User: A tryptophan sits on a helix beside a strand at this site on the SCP domain-containing protein from Nippostrongylus brasiliensis.

Target: MHSISLLCLLPVVAAYIRPPPCGVSYEEGEAYKAYAERVKYGLIASCNLFREAEKALWSGYSPDLENGIKYWVTKSTEYKGSPKFVTVLKQVMAEMPTSLDGRVKTYGCAYSLEYGANGKNTFHVGCLFSRRTYYYGRM

Starting minibinder: VRVIDRSNKFRVRETQDGRLFLRVGDRAYPIPPVGAEPLRWIVETPNDRYLVEYDPETDELTVRRL

Modelled complex:
Amino acid sequence: MHSISLLCLLPVVAAYIRPPPCGVSYEEGEAYKAYAERVKYGLIASCNLFREAEKALWSGYSPDLENGIKYWVTKSTEYKGSPKFVTVLKQVMAEMPTSLDGRVKTYGCAYSLEYGANGKNTFHVGCLFSRRTYYYGRM
Amino acid sequence: VRVIDRSNKFRVRETQDGRLFLRVGDRAYPIPPVGAEPLRWIVETPNDRYLVEYDPETDELTVRRL
């Protein structure tokens, strides 16, 4: 039954090469993690914070900071053409602030593209940091 | 994607997983995924209606106020 054993190995291989959880690619997740570690070693990725960051970026609404529990950090840059966006992400995140409240424990980030008239485009990055150990889905 | 503006007061945003939103004023309205049928959509806001068309040959979105 070697075929069954080979099929059982596929999920394990996928788990080892899959990107970090929360709906981002491996390269995106590594870029976000690298920045988060520059802010504070040991920050834990929270999928709820990733979703909130993404929503804030596409909607243009500021996220709910829960009376100082969360911190919203953003940076934007103009770009032309069709660059490799993971490269733009890393470049923008290298310029983002790293000095935050030392009590933060979790993070989540996103980027979005904004297309304007006449090819004037903007790349937006945003990260949420939270003092909570994990995000409450029932908030 | 390239956006061809037939009006003057909107932006298009794309999430990192490829979802599109038409931003008019301070609100965002989803645009169906590119490649879904039909390739023409109406986006309704409280004040206006917009026709959104996607041309897969050129990778262009055309947005026009109705």

How do they meet?

Model: The binder's second strand pairs with the target backbone at Leu113 and Tyr115, while several binder side chains gather around target Trp58. Every structure and outcome here is computed, and none is a laboratory measurement.

User: The binder's loop residue Asp26 hydrogen-bonds through its backbone to target Tyr61. What does p.Asp26Asn do?

Model: It is predicted to be tolerated, with no gain, so the start remains the running best. Asn26 keeps the backbone bond, which presumably needs no side-chain charge.

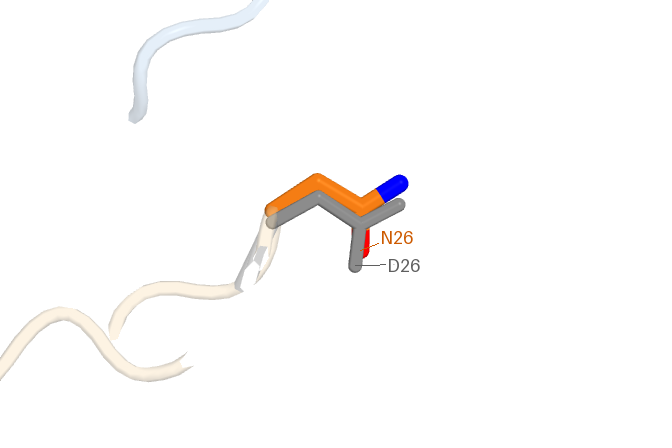
Close-up of p.Asp26Asn, old side chain gray and new orange, with target residues, blue elsewhere, too distant to appear. Dashes in these pictures mark polar contacts in a single prediction; the text goes by what most predictions agree on, which may be fewer bonds.

User: Binder Gln16, in a loop, hydrogen-bonds to target Glu28, Tyr32 and the Tyr111 backbone, and rests against Ala110 and Tyr111. What about p.Gln16Gly?

Model: This variant ranks far worse. No reliable pose emerges, but glycine has no side chain to make those bonds and may also loosen the loop.

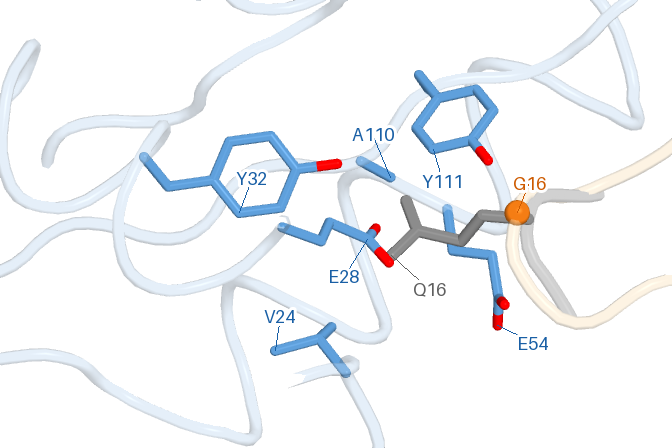
The p.Gln16Gly site with target Glu28, Tyr32, Ala110 and Tyr111.

User: And p.Glu14Ile? This second-strand glutamate pairs with target Leu113's backbone, touches Leu113 and Tyr115, and hydrogen-bonds to the tyrosine.

Model: The mutation is predicted to be severely damaging. The binder's placement becomes uncertain, possibly because isoleucine cannot supply the side-chain bond to Tyr115.

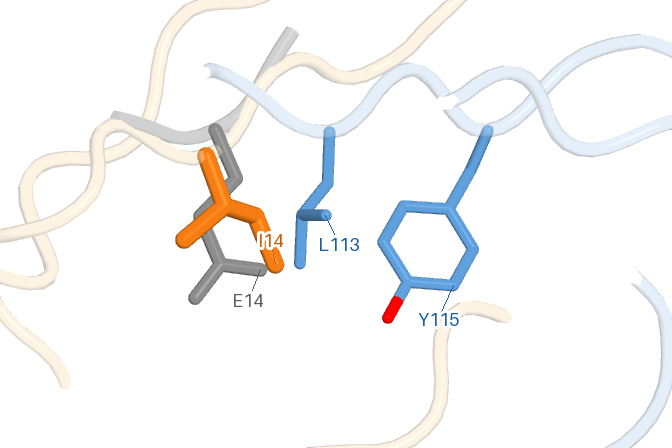
Target Leu113 and Tyr115 beside p.Glu14Ile.

User: The binder's terminal Val1 lies against target Tyr115. How does p.Val1Met fare?

Model: It ranks better and becomes the running best. Met1 touches the same tyrosine, and its longer, flexible side chain may fit the ring more closely.

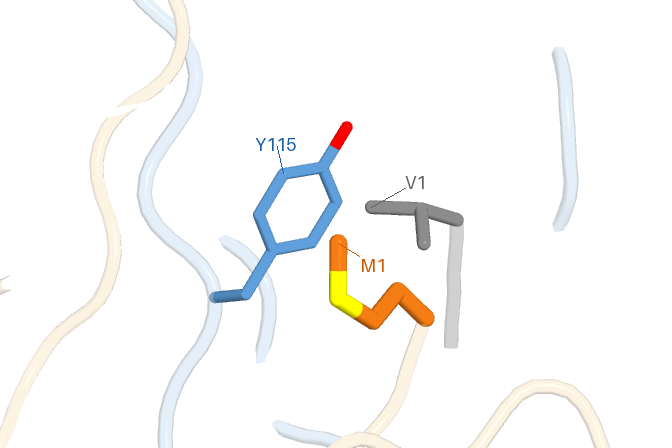
The p.Val1Met mutation with target Tyr115.

User: With Met1 on that ring, what follows from p.Met1Glu?

Model: The variant ranks far worse, so methionine stays. Glu1 finds no lasting partner, and binder Val3 also loses Tyr115. A charge probably suits this nonpolar cluster poorly.

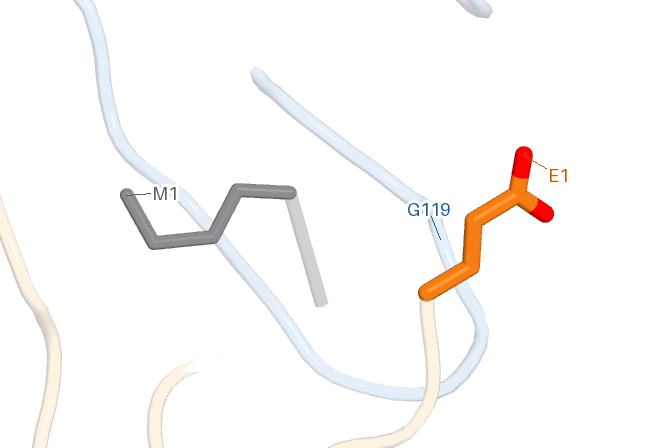
View of p.Met1Glu with target Gly119, the old binder overlaid on the new pose.

User: Consider p.Asp5Leu with p.Arg13Ile. First-strand Asp5 now has no stable contact. Second-strand Arg13 touches target Trp58, Glu114 and His124, with a salt bridge to Glu114 and a hydrogen bond to the Leu57 backbone.

Model: Together they are predicted to be strongly advantageous, and both enter the running best. Leu5 meets target Gly116, while Ile13 lies against Trp58 and Glu114. Binder Arg11 takes over the Glu114 salt bridge, though binder Gln16 loses its bond to target Glu28. Nonpolar packing may explain the gain, but neither mutation can be credited alone.

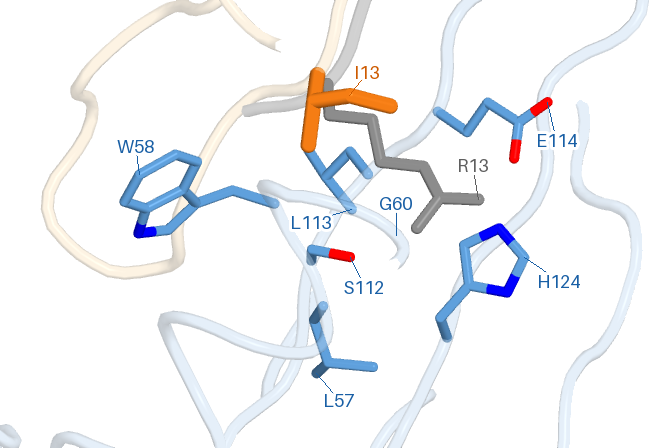
The p.Arg13Ile site with target Leu57, Trp58, Glu114 and His124.

User: What if p.Leu5His replaces the leucine on target Gly116?

Model: That ranks worse. His5 hydrogen-bonds to the target backbone at Tyr115 and Gly116 and touches Gly116 and Ala117. Those bonds may not repay the cost of stripping water from a polar ring.

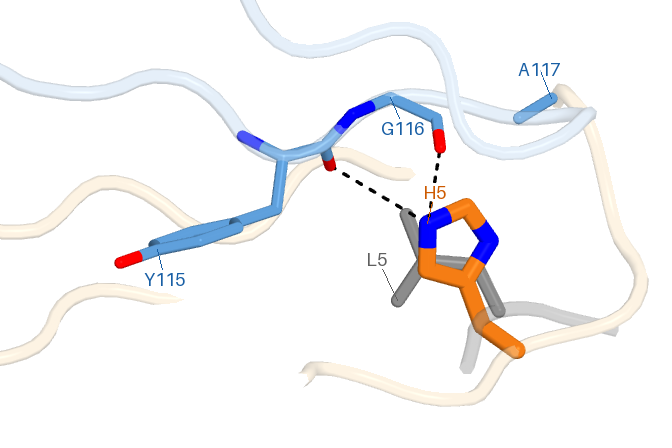
Target Tyr115, Gly116 and Ala117 around p.Leu5His.

User: Suppose p.Leu5His comes with p.Val3Ile, changing the first-strand valine that touches target Tyr115?

Model: The pair is predicted to be damaging, so Val3 and Leu5 stay. Ile3 keeps the tyrosine contact, and His5 makes the same contacts as before plus a backbone bond to target Asn118. The larger Ile3 apparently cannot offset the histidine.

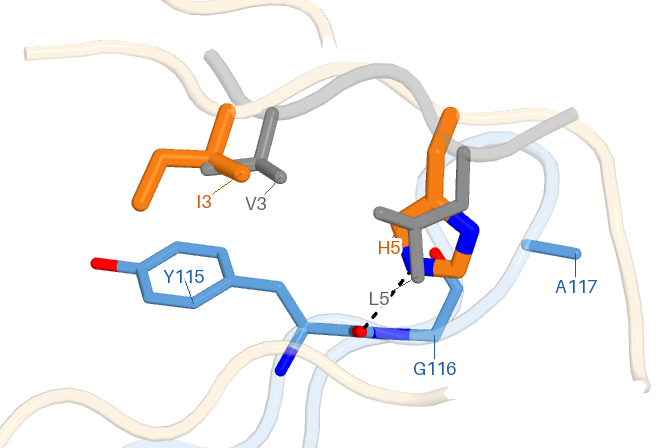
Both p.Val3Ile and p.Leu5His with target Tyr115, Gly116 and Ala117.

User: Arg27, on the binder's fourth strand, only grazes target Tyr61. Does p.Arg27Lys matter?

Model: It ranks about level and is not kept. Lysine grazes Tyr61 too, as might be expected of a similar side chain at the margin.

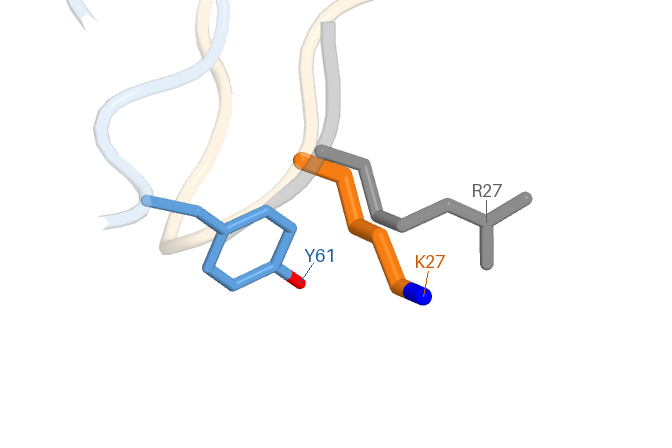
The p.Arg27Lys mutation near target Tyr61.

User: Binder Val12 pairs backbones with target Tyr115 and leans on it, while binder Arg23 touches target Ser59 and bonds to its backbone. What about p.Val12Leu plus p.Arg23Gln?

Model: This combination ranks far worse. Without a dependable pose, the cause is unclear. Leucine favors strands less than valine, and glutamine has less reach than arginine, so either could contribute.

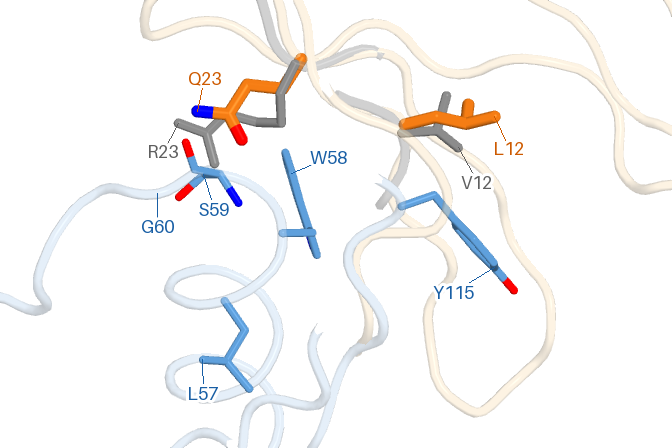
The p.Val12Leu and p.Arg23Gln variant overlaid on the earlier pose, with target Trp58, Ser59 and Tyr115.

User: How about p.Ala28Val, where the fourth-strand alanine contacts target Trp58?

Model: Valine is predicted to be tolerated, leaving the running best unchanged. It reaches target Ser59 as well as Trp58, suggesting spare room but little reward for filling it.

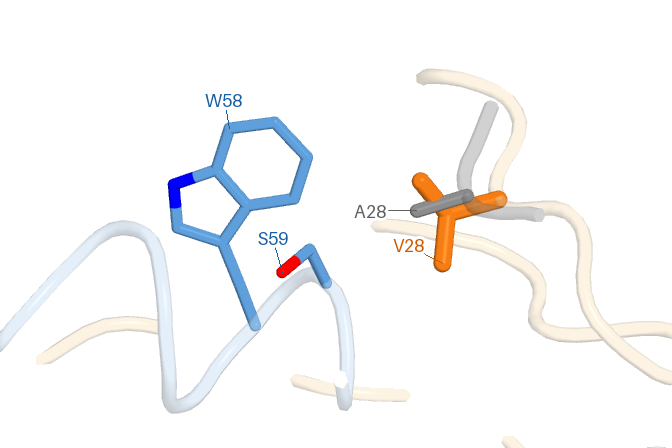
Target Trp58 and Ser59 beside p.Ala28Val.

User: Back at binder Asp26, with its backbone bond to target Tyr61, what does p.Asp26Ser do?

Model: The ranking hardly moves, and aspartate stays. Serine preserves the bond, as asparagine does, so the side chain seems secondary here.

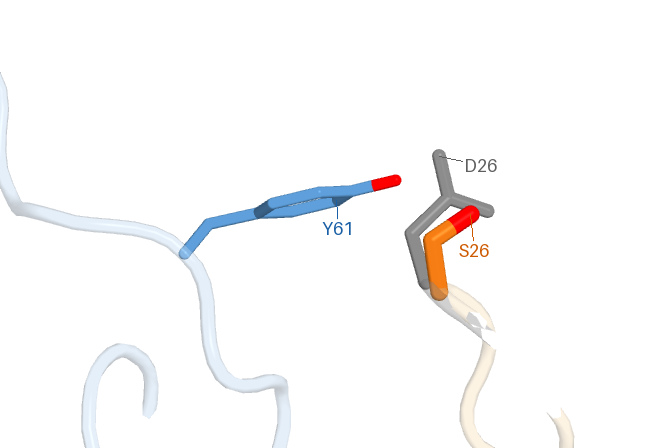
The p.Asp26Ser site with target Tyr61.

User: Take p.Gln16Val with p.Arg27Lys. Gln16 still bonds to target Tyr32 and Tyr111 and touches Ala110, while Arg27 skims target Tyr61.

Model: The variant is predicted to be heavily damaging. Val16 touches Tyr111 without the hydrogen bonds, Lys27 has no persistent contact, and binder Thr15 loses target Glu54. Since p.Arg27Lys alone is neutral, losing glutamine is the likely cause, consistent with the glycine variant.

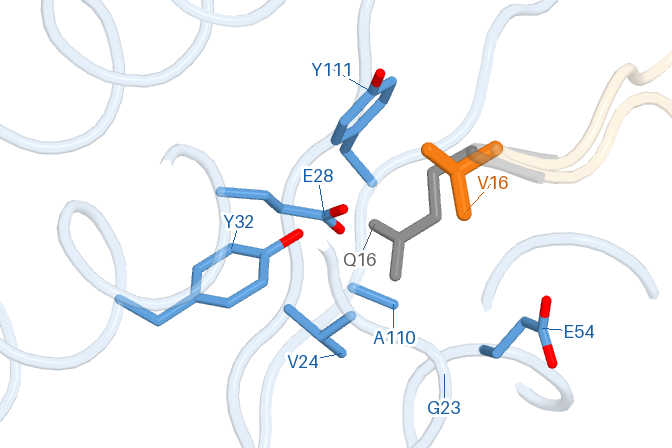
The p.Gln16Val mutation among target Tyr32, Glu54, Ala110 and Tyr111.

User: Trp41, on the binder's fifth strand, has no consistent contact with the target. What happens with p.Trp41His?

Model: It ranks better and joins the running best. His41 has no regular target partner either, and binder Glu14 loses its packing against target Leu113. The contacts do not explain this gain.

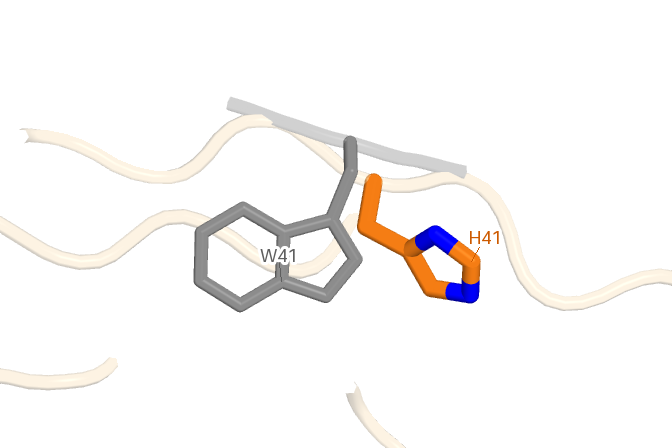
Close-up of p.Trp41His, with no target residue near enough to draw.

User: The binder's loop residue Asp17 sits near target Glu54, another negative charge. And p.Asp17Thr?

Model: It is predicted to be tolerated but no better, so it is not carried forward. Binder Thr17 and Thr15 both hydrogen-bond to Glu54, while binder Arg19 loses its salt bridge there. The gains and loss may cancel.

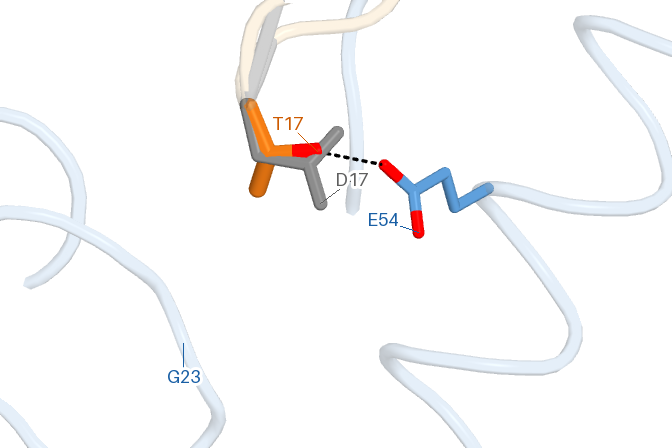
Target Gly23 and Glu54 near p.Asp17Thr.

User: Binder Ile13 touches target Trp58 and Glu114, and third-strand Arg19 has that bridge to Glu54. How do p.Ile13Leu and p.Arg19Ile fare together?

Model: They rank far worse. Leu13 keeps both partners, but Ile19 has none. Binder Arg23 stops resting on target Ser59, while binder Glu14 regains its packing with target Leu113. The missing bridge, with no replacement bonds this time, is a plausible cause, though leucine's shape may also matter.

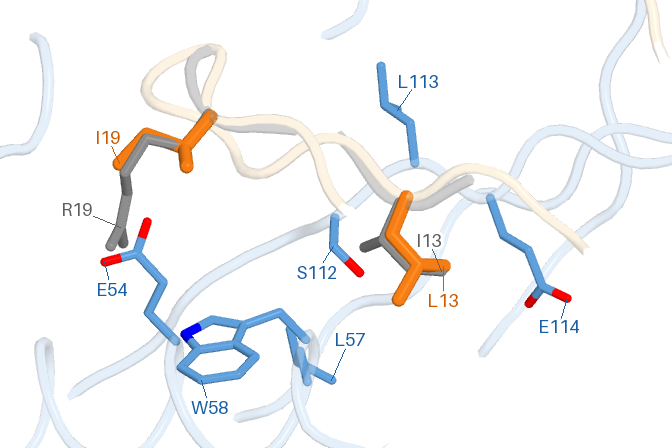
Both p.Ile13Leu and p.Arg19Ile with target Glu54, Trp58 and Glu114.

User: Which design comes out best overall?

Model: The one carrying p.Val1Met, p.Asp5Leu, p.Arg13Ile and p.Trp41His. It ranks far better than the start, with a confidently predicted interface.

Its sequence: MRVILRSNKFRVIETQDGRLFLRVGDRAYPIPPVGAEPLRHIVETPNDRYLVEYDPETDELTVRRL

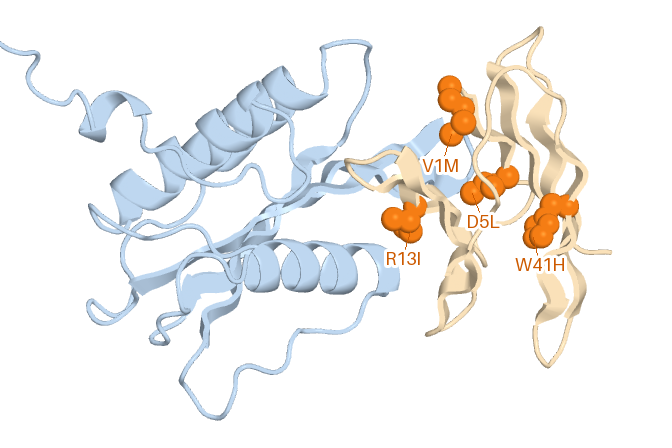
The final complex, target pale blue and binder pale orange, with side chains that differ from the start as orange spheres.

User: What does this target want from a binder?

Model: The predictions favor a strand paired with target Tyr115 and Leu113 through binder Val12 and Glu14, supported by nonpolar side chains. Binder Met1 and Val3 cover target Tyr115, binder Leu5 meets target Gly116, and binder Ile13, Phe21 and Ala28 surround target Trp58.

They also favor specific polar partners: binder Glu14 for target Tyr115, binder Gln16 for target Tyr32 and the Tyr111 backbone, and probably binder Arg11 and Arg19 for target Glu114 and Glu54. Binder positions 17 and 26 to 28 accept the modest changes tried, and histidine is preferred to tryptophan at 41 for unclear reasons.

They argue against glutamate at binder position 1, histidine at 5, isoleucine at 14, and glycine or valine at 16. The changes at 12 and 23, and at 13 and 19, are disfavored as pairs. Extra hydrogen bonds alone do not ensure better predicted binding.